# Reshaping a nanobody against a YCII-related domain

The target is a YCII-related domain-containing protein from Alcanivoracaceae, and the sequence used here may be just one domain of it.

Target sequence: MKYLCLVYIDEQRLAALPRQALDRLAADSAAYDSALQQRHCVLDARCLRSAQLATTVRPGHPDANVPLITDGPYADTSEQLSGYMLIEAGDLDQAIRIAAQIPAGALGCVEIRPLGP

The site spans a helical stretch of the target from L14 to Q37, a strand from A45 to L48, and the neighbouring residues R49 to L53. It mixes leucines and alanines with charged side chains such as R19, D23, D33 and R49.

The binder is a 124-residue nanobody that starts without a reliably modelled position on the target.

Starting sequence: QVQLQESGGGLVQAGGSLKLSCTASGLRDNVRFMGWFRQIARKKREFVASIRIRSGTTNYLDSVKGRFIISRDDAKNTLYLQMNSLKPEDTAVYYCAAEFSLWSSSFGFNLLYWGQGTQVTVSS

Predicted structure:
């Protein structure tokens, strides 16, 4: 079964980390990526650029049928979508185990969404 | 700690030129992009130009293409924006930005650091 893992990170907390903590996070992340590649359970994964570079589009406008375009992410929250990972897992419990080991977890969360039929 | 400091802003007549500089300190080895953004009064920050550090590939906002030239001096760790044929519509605060990735793998996150901005004012 396919699950989309949505990785949310507080970019201010990440940017405030001392260099040594950033280096440990990078090393732990590289190690986990290698382990997941050996398991062949990752179908696709990408990191996203800063949420400050996002554009939000609302296609319809009631009065003029013109899209509303605003800068920034649609949600004004401290934790912002920073990446995704599409995985193949036997069940939700396995997907949770994979997501729980993502090293950036202390800086945000991972939202697991099953793919639709 | 990453620090970006812009200079070279000022007042210039329409049709004139300015060259912005951004000196960087504390950059990590995995800097992917550097670039320029601008904020026009009461509007949101918009992309102007970027350069990919490894390849030198540049990208520009359509309205500045052919007038603005981004470049970088690796030895001085300095990013430049040559702004030619300036128009009143180019009046804005210009920000230097640097983006790096902590990972080069499928688990990545990108950090975007900003300078304090430099005012460019183009008079008629």
């Amino acid at each position: 079964m396919k699950y989309l893992c949505l990785v949310y990170i507080d970019e201010q907390r990440l940017a405030a980390l001392p260099r040594q903590a950033l280096d440990r996070l990078a090393a732990d992340s590289a190690a986990y990526d290698s382990a997941l590649q050996q398991r062949h359970c990752v179908l696709d994964a990408r990191c996203l650029r800063s949420a400050q570079l996002a554009t939000t589009v609302r296609p319809g406008h009631p009065d003029a049928n013109v899209p509303l375009i605003t800068d920034g992410p649609y949600a004004d929250t401290s934790e912002q979508l920073s990446g995704y990972m599409l995985i193949e897992a036997g069940d939700l419990d396995q997907a949770i185990r994979i997501a729980a080991q993502i090293p950036a977890g202390a800086l945000g969360c991972v939202e697991i969404r099953p793919l639709g039929p | 700690q990453v620090q970006l400091q812009e200079s070279g802003g000022g007042l210039v007549q329409a049709g004139g030129s300015l060259k912005l500089s951004c000196t960087a300190s504390g950059l990590r080895d995995n800097v992917r992009f550097m670039g320029w953004f601008r904020q026009i009064a009461r509007k949101k920050r918009e992309f102007v130009a970027s350069i990919r550090i490894r390849s030198g590939t540049t990208n520009y906002l359509d309205s500045v293409k052919g007038r603005f030239i981004i470049s970088r001096d690796d030895a001085k760790n300095t990013l430049y924006l040559q702004m030619n044929s300036l128009k009143p519509e180019d009046t804005a605060v210009y920000y230097c930005a640097a983006e790096f990735s902590l990972w080069s793998s499928s688990f990545g996150f990108n950090l975007l650091y900003w300078g304090q901005g430099t005012q460019v004012t183009v008079s008629s």

Residues are numbered sequentially along each chain, without an antibody numbering scheme. Each round makes substitutions in the parent, meaning the best binder so far, and compares the result with it. All structures and changes in binding come from computation, and none is measured.

## Round 1: F33L/S105P/L112H

Under F33L/S105P/L112H, interaction with the target is predicted to be disfavoured. The variant shrinks a CDR1 side chain, stiffens CDR3 with proline and replaces a CDR3 leucine with polar histidine. Neither it nor the parent docks convincingly, so contacts cannot explain the decline. The parent stays.

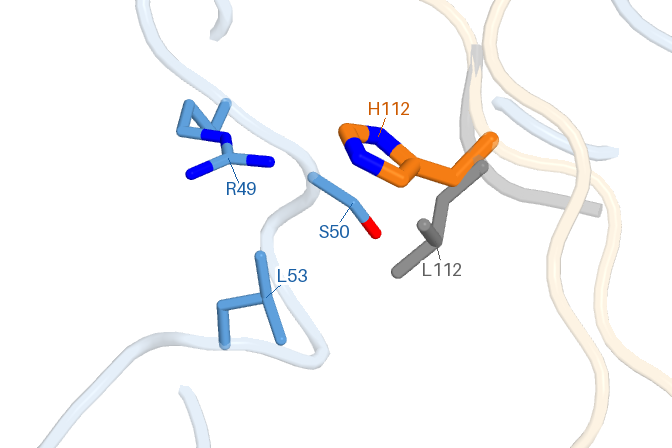
L112H near target R49, S50 and L53, with the old side chain in gray, the new one in orange and target residues in blue. These views use one predicted model apiece and draw its polar contacts as dashes; only those that persist from model to model count as bonds in the text.

## Round 2: S106D/G108K/L112F

According to the prediction, S106D/G108K/L112F makes the binder worse at holding the target. CDR3 receives two charges and an aromatic ring, but its placement remains too uncertain to suggest a cause. The variant is dropped.

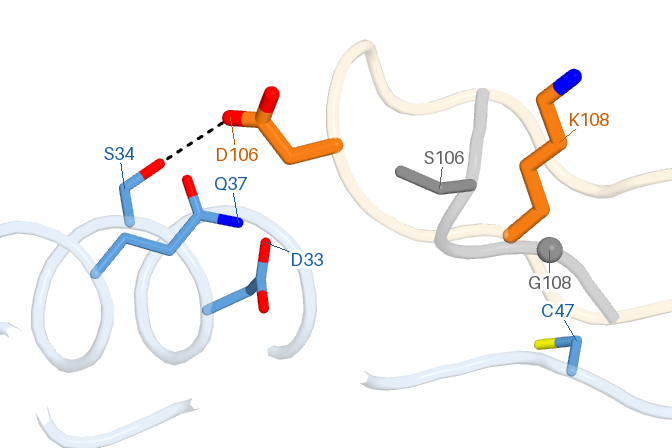
S106D and G108K near target D33, S34, Q37 and C47, with the old binder laid onto the new pose.

## Round 3: W103V/S106Y/L111V

Following W103V/S106Y/L111V, the binder is expected to bind more tightly. A defined complex now emerges. Binder Y106 lies against target D33, Q37, V42 and A45 and makes a backbone hydrogen bond to D33. Binder V111 meets target L14, A15 and L22, a nonpolar patch suited to valine, while binder V103 finds no lasting partner.

CDR3 thus grips separate parts of the site, although no single substitution can take the credit. All three enter the parent.

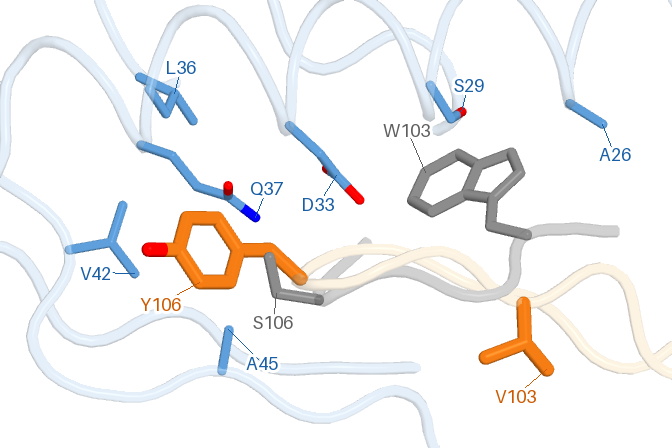
S106Y and W103V with target A26, S29, D33, L36, Q37, V42 and A45.

## Round 4: E99L/F107G

With E99L/F107G introduced, predicted affinity falls sharply. In the parent's CDR3, E99 forms a salt bridge with target R49, and F107 rests against target D33, L36 and M85. Leucine cannot pair with a charge, and glycine has no side chain to bury. Either loss could explain why the variant no longer docks reliably, and the parent is kept.

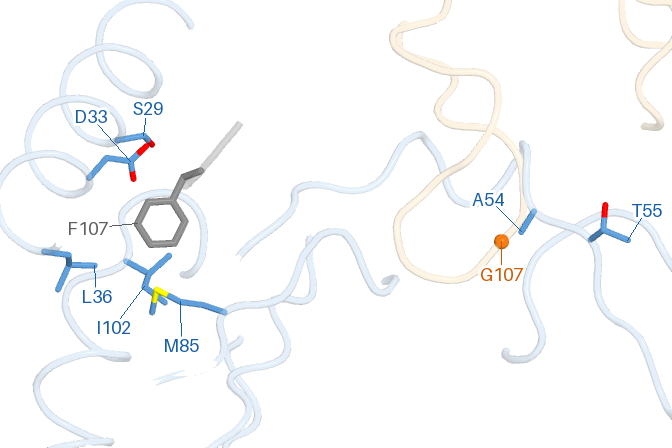
F107G near target S29, D33, L36, M85 and I102, with the variant laid onto the parent's pose.

## Round 5: R52E

For R52E, the computed consequence for complex formation is little or no difference. Binder R52, in CDR2, sits near the likewise positive target R49. Glutamate should relieve that repulsion, but it makes no consistent contact in this model, which may be why nothing is gained. The parent keeps arginine.

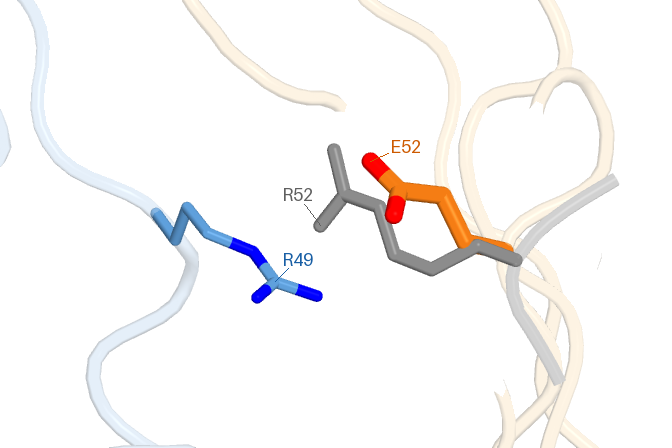
R52E beside target R49.

## Round 6: F33M/Y106H/N110R

Predicted affinity after F33M/Y106H/N110R is greatly reduced, and the binder loses its defined position. In the parent, F33 only grazes target R49 and L53, while Y106 covers the patch around target V42. Binder N110 touches target R49 and hydrogen-bonds to the backbone of target L48.

Histidine offers less surface than tyrosine, and arginine at 110 would bring a positive charge close to target R49. Both are plausible costs, and none of the substitutions is kept.

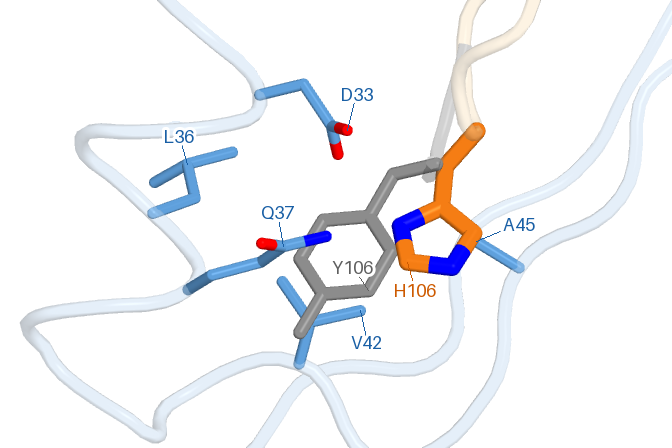
Y106H with target D33, L36, Q37, V42 and A45.

## Round 7: R28K/F107W/N110G

Under R28K/F107W/N110G, the modelled interaction is strongly disfavoured. The parent's R28, in CDR1, pairs with target D23 despite lying near target R19, and lysine preserves that charge. Tryptophan may be too bulky for the space F107 fills beside target L36 and M85, and glycine removes the N110 side chain from beside target L48 and R49. With no dependable model of the variant complex, these remain guesses. The parent stands.

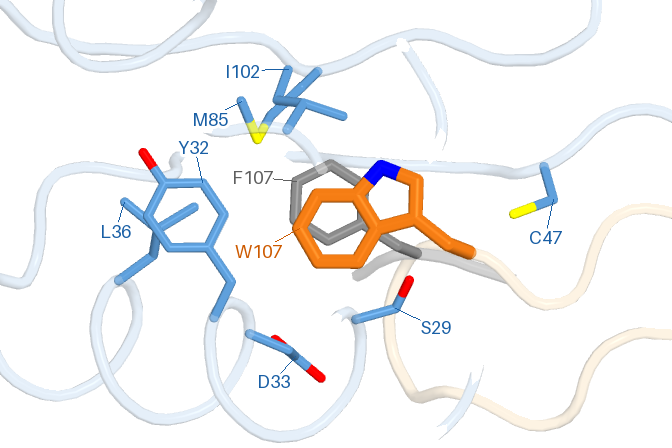
F107W among target S29, Y32, D33, L36, M85 and I102.

## Round 8: F33L/F100Y

According to the prediction, F33L/F100Y makes the binder much worse at holding the target. The parent's F33 makes only glancing contact with target R49 and L53, and its F100, in CDR3, leans on target L22. A tyrosine hydroxyl may be unwelcome beside that leucine, but the old contacts hardly explain why reliable docking disappears. Both phenylalanines stay.

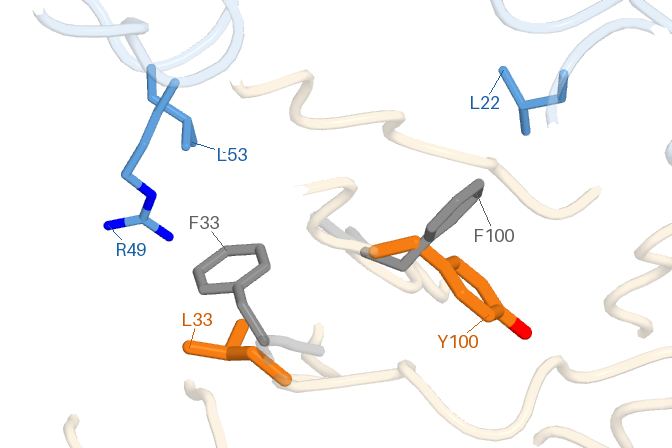
F33L and F100Y with target L22, R49 and L53.

## Round 9: F107L

Following F107L, the binder is expected to bind more tightly. Where phenylalanine touched target D33, L36 and M85, leucine settles against target S29, Y32, D33 and I102 and adds a backbone hydrogen bond to D33. Binder E99 also gains a hydrogen bond to the backbone of target S50.

This lone substitution suggests that a smaller, still hydrophobic side chain seats the loop better against the helix. That would also fit the poor showing of the variants carrying glycine or tryptophan here. L107 joins the parent.

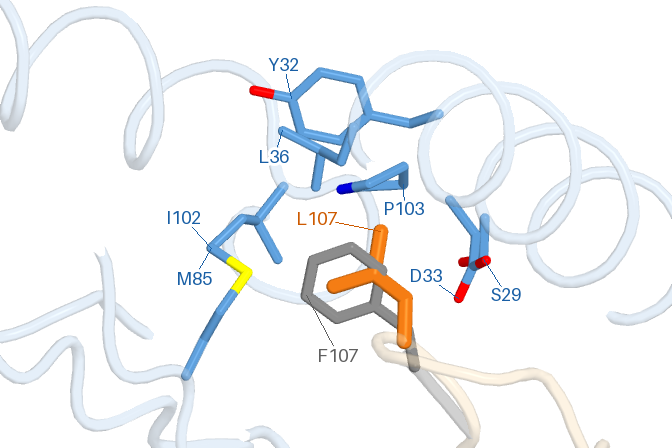
F107L with target S29, Y32, D33, L36, M85 and I102.

## Round 10: R28Y/E99Q

With R28Y/E99Q introduced, computed affinity drops steeply. Binder Y28 lies against target R19 and L22 but gives up the salt bridge to target D23. Binder Q99 still touches target R49, yet loses both that salt bridge and the hydrogen bond to target S50. Glutamine keeps glutamate's shape without its charge, so shape alone may not suffice here, though the two lost ion pairs cannot be weighed separately. The parent is unchanged.

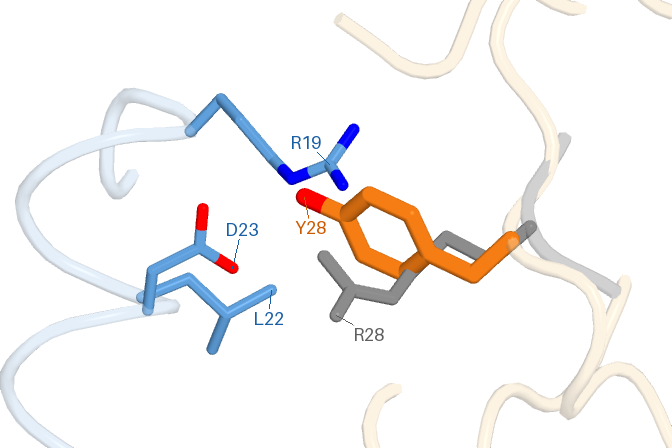
R28Y with target R19, L22 and D23.

## Round 11: F109W

For F109W, the predicted consequence for complex formation is a loss. Tryptophan at this CDR3 position touches the same target residues as phenylalanine: L14, L22, L25 and A26. However, binder V111 loses contact with target L22, suggesting that the larger ring displaces its neighbour. F109 is retained.

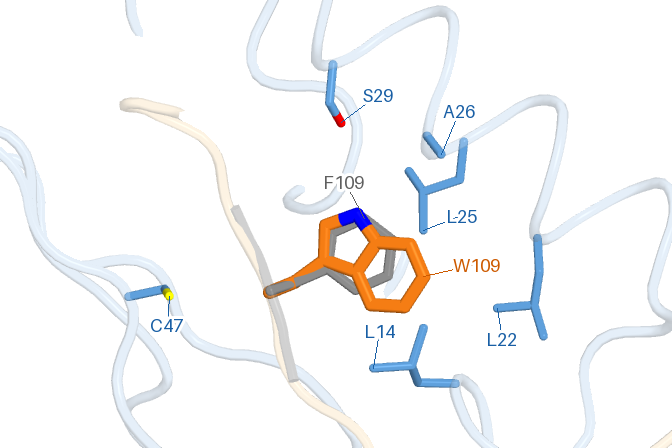
F109W among target L14, L22, L25 and A26.

## Round 12: F109Y

Modelled affinity after F109Y is reduced. Tyrosine keeps target L25 but trades L14, L22 and A26 for I9 and A104, and binder V111 again parts from target L22. The leucine-rich pocket seems to accommodate an added hydroxyl poorly, just as it does a larger ring. The parent keeps phenylalanine.

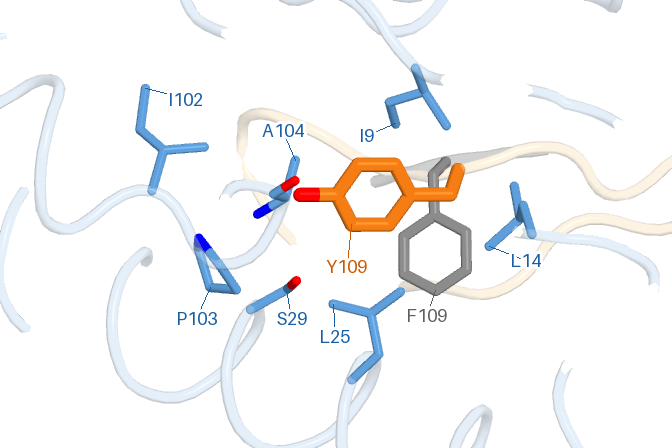
F109Y with target I9, L14, L25 and A104.

## Round 13: Y106R/N110Y

Under Y106R/N110Y, interaction with the target is predicted to be favoured. Binder R106 preserves tyrosine's backbone hydrogen bond and its contacts with target D33, Q37, V42 and A45, and adds a salt bridge to D33. Arginine suits this spot because its long stem can cover nonpolar surface while its tip pairs with the acid. Binder Y110 exchanges asparagine's hydrogen bond for broader contact along target C47, L48 and R49.

Elsewhere, binder V103 reaches target C47 and binder S105 reaches target A30, while binder E99 loses its bond to target S50 and binder L107 leaves target I102. The gain belongs to the pair, and both enter the parent.

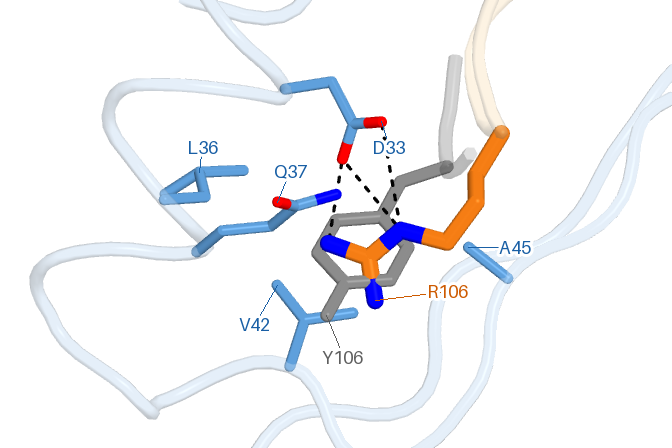
Y106R with target D33, L36, Q37, V42 and A45.

## Round 14: R28K

According to the prediction, R28K leaves the binder about as good at holding the target. Lysine loses the salt bridge to target D23 and only brushes target R19. New contacts may compensate: binder N30 and F100 engage target R19, and binder L107 makes a backbone hydrogen bond to target S29. The D23 pairing therefore looks dispensable, which hints that E99Q was the costlier change in round 10. R28 stays.

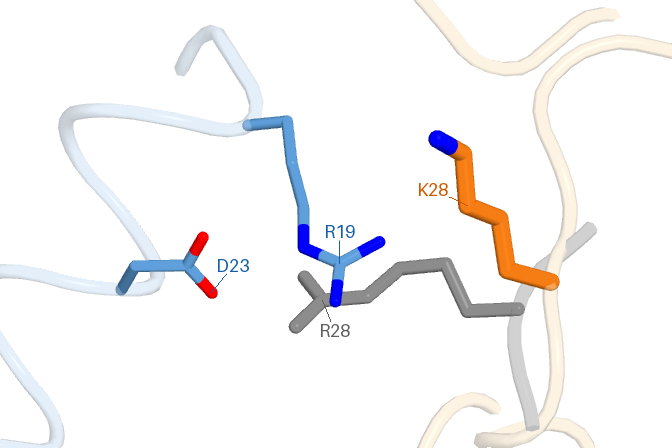
R28K near target R19 and D23.

## Round 15: G26L/R106L

Following G26L/R106L, the binder is expected to bind less tightly. Binder position 26, in CDR1, has no persistent contact before or after. Binder L106 keeps target A45 and makes a backbone hydrogen bond with target C47, but abandons target D33, Q37 and V42. Binder L107 also slips off target S29. Losing the hold on D33 is the likelier cause, and the variant is set aside.

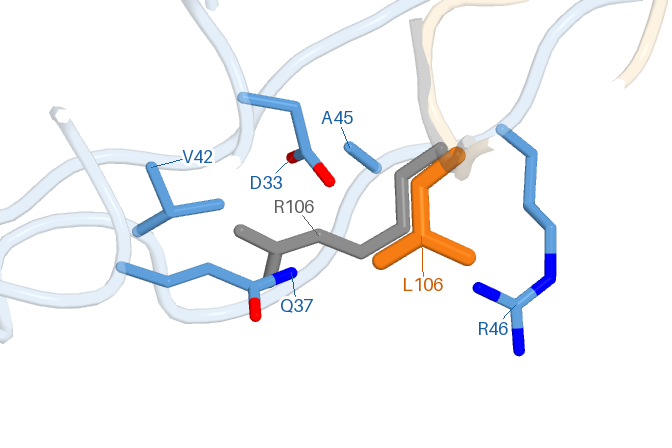
R106L with target D33, Q37, V42, A45 and R46.

## Round 16: F33Y/Y110G/V111T

With F33Y/Y110G/V111T introduced, predicted affinity falls a long way. Binder Y33 makes firmer contact with target R49, and binder T111 gains a hydrogen bond to target E11, keeping target L14 and A15 but losing L22. Binder G110 merely skims the surface where tyrosine lay along target C47, L48 and R49. The missing ring and the more polar residue at 111 probably outweigh the new contacts. The parent is retained.

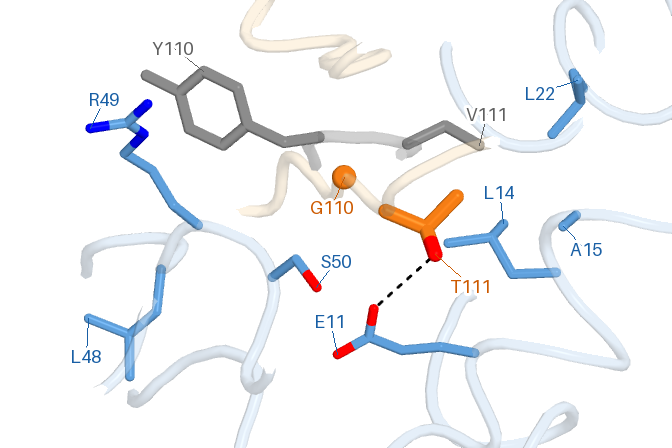
V111T and Y110G with target E11, L14, A15, L22, L48 and R49.

## Round 17: F109I/L112T

For F109I/L112T, the computed consequence for complex formation is a loss. Binder I109 keeps target L14 and L25 and reaches A104, but lets go of L22 and A26. Binder T112 only brushes target A15 and S50, whereas leucine rested on S50 and Q52. Binder R106 also loses its backbone hydrogen bond to target D33. The smaller side chains appear to underfill their sites and shift the loop, and neither is kept.

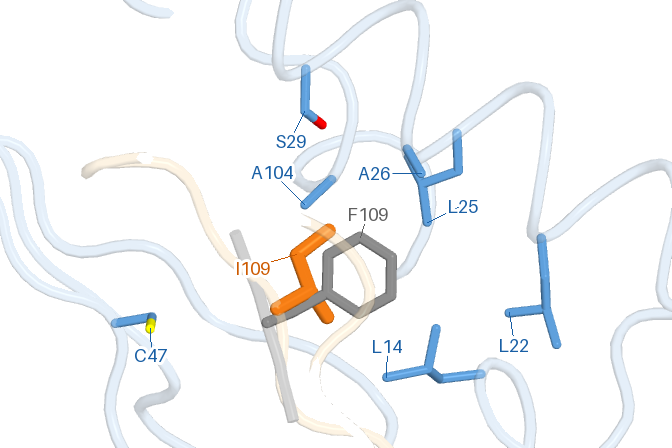
F109I with target L14, L22, L25, A26 and A104.

## Round 18: R52E/L112M

Predicted affinity after R52E/L112M is improved. Binder E52 forms a salt bridge with target R49, where arginine had no stable partner in this parent. Binder M112 keeps target S50 and Q52 and extends to L53, as a longer, flexible hydrophobic chain can, although binder framework residue F37 loses L53. Binder E99 regains its hydrogen bond to target S50.

R52E alone made little difference in round 5, so the gain may come from methionine, from the altered parent or from the combination. Both substitutions are carried forward.

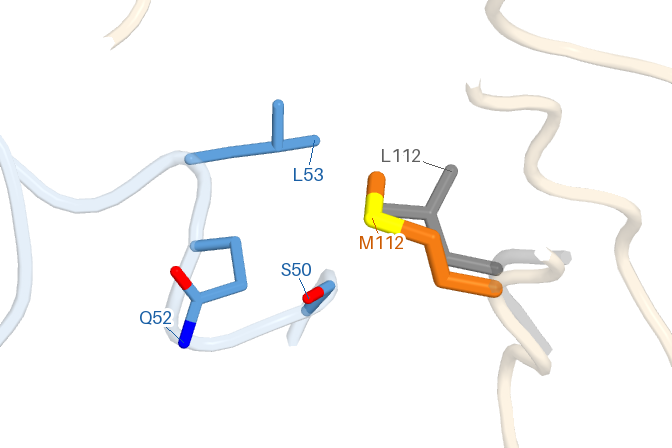
L112M with target S50, Q52 and L53.

## The resulting binder

The best design overall carries R52E/W103V/S106R/F107L/N110Y/L111V/L112M. It is predicted to bind far better than the starting nanobody, and its interface is modelled with confidence.

Final sequence: QVQLQESGGGLVQAGGSLKLSCTASGLRDNVRFMGWFRQIARKKREFVASIEIRSGTTNYLDSVKGRFIISRDDAKNTLYLQMNSLKPEDTAVYYCAAEFSLVSSRLGFYVMYWGQGTQVTVSS

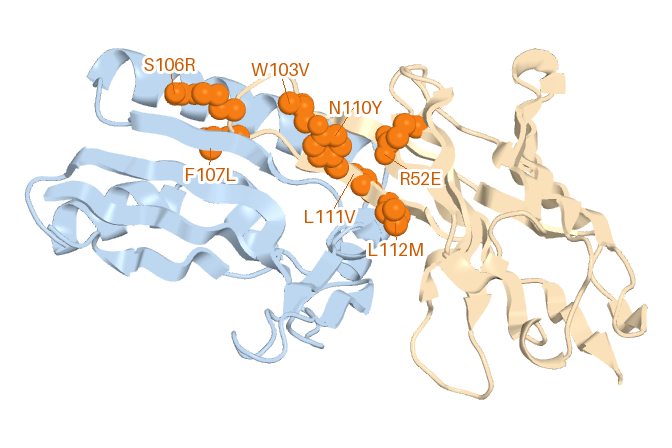
The whole final complex, with the target in pale blue, the binder in pale orange and side chains that differ from the start as orange spheres.

## What this target wants from a binder

The predictions favour an interface carried mainly by CDR3. Its best-supported preferences, each tested alone, are leucine over phenylalanine at binder 107, against target S29, Y32 and D33, and phenylalanine at binder 109, among target L14, L22, L25 and A26.

Evidence from combined substitutions favours arginine at binder 106 to pair with target D33, and glutamate at binder 99, perhaps supported by another at 52, to pair with target R49. It also favours tyrosine at binder 110 along target C47 to R49, valine at binder 111 beside target L14 and A15, and methionine at binder 112 reaching target L53.

The models argue against enlarging F109 or adding a hydroxyl to it. Less directly, they discourage neutralising E99, placing glycine at binder 107 or 110, and shortening the side chains at 106, 109 or 112. Overall, they favour closely fitted hydrophobic side chains, flanked by charges that complement target D33 and R49.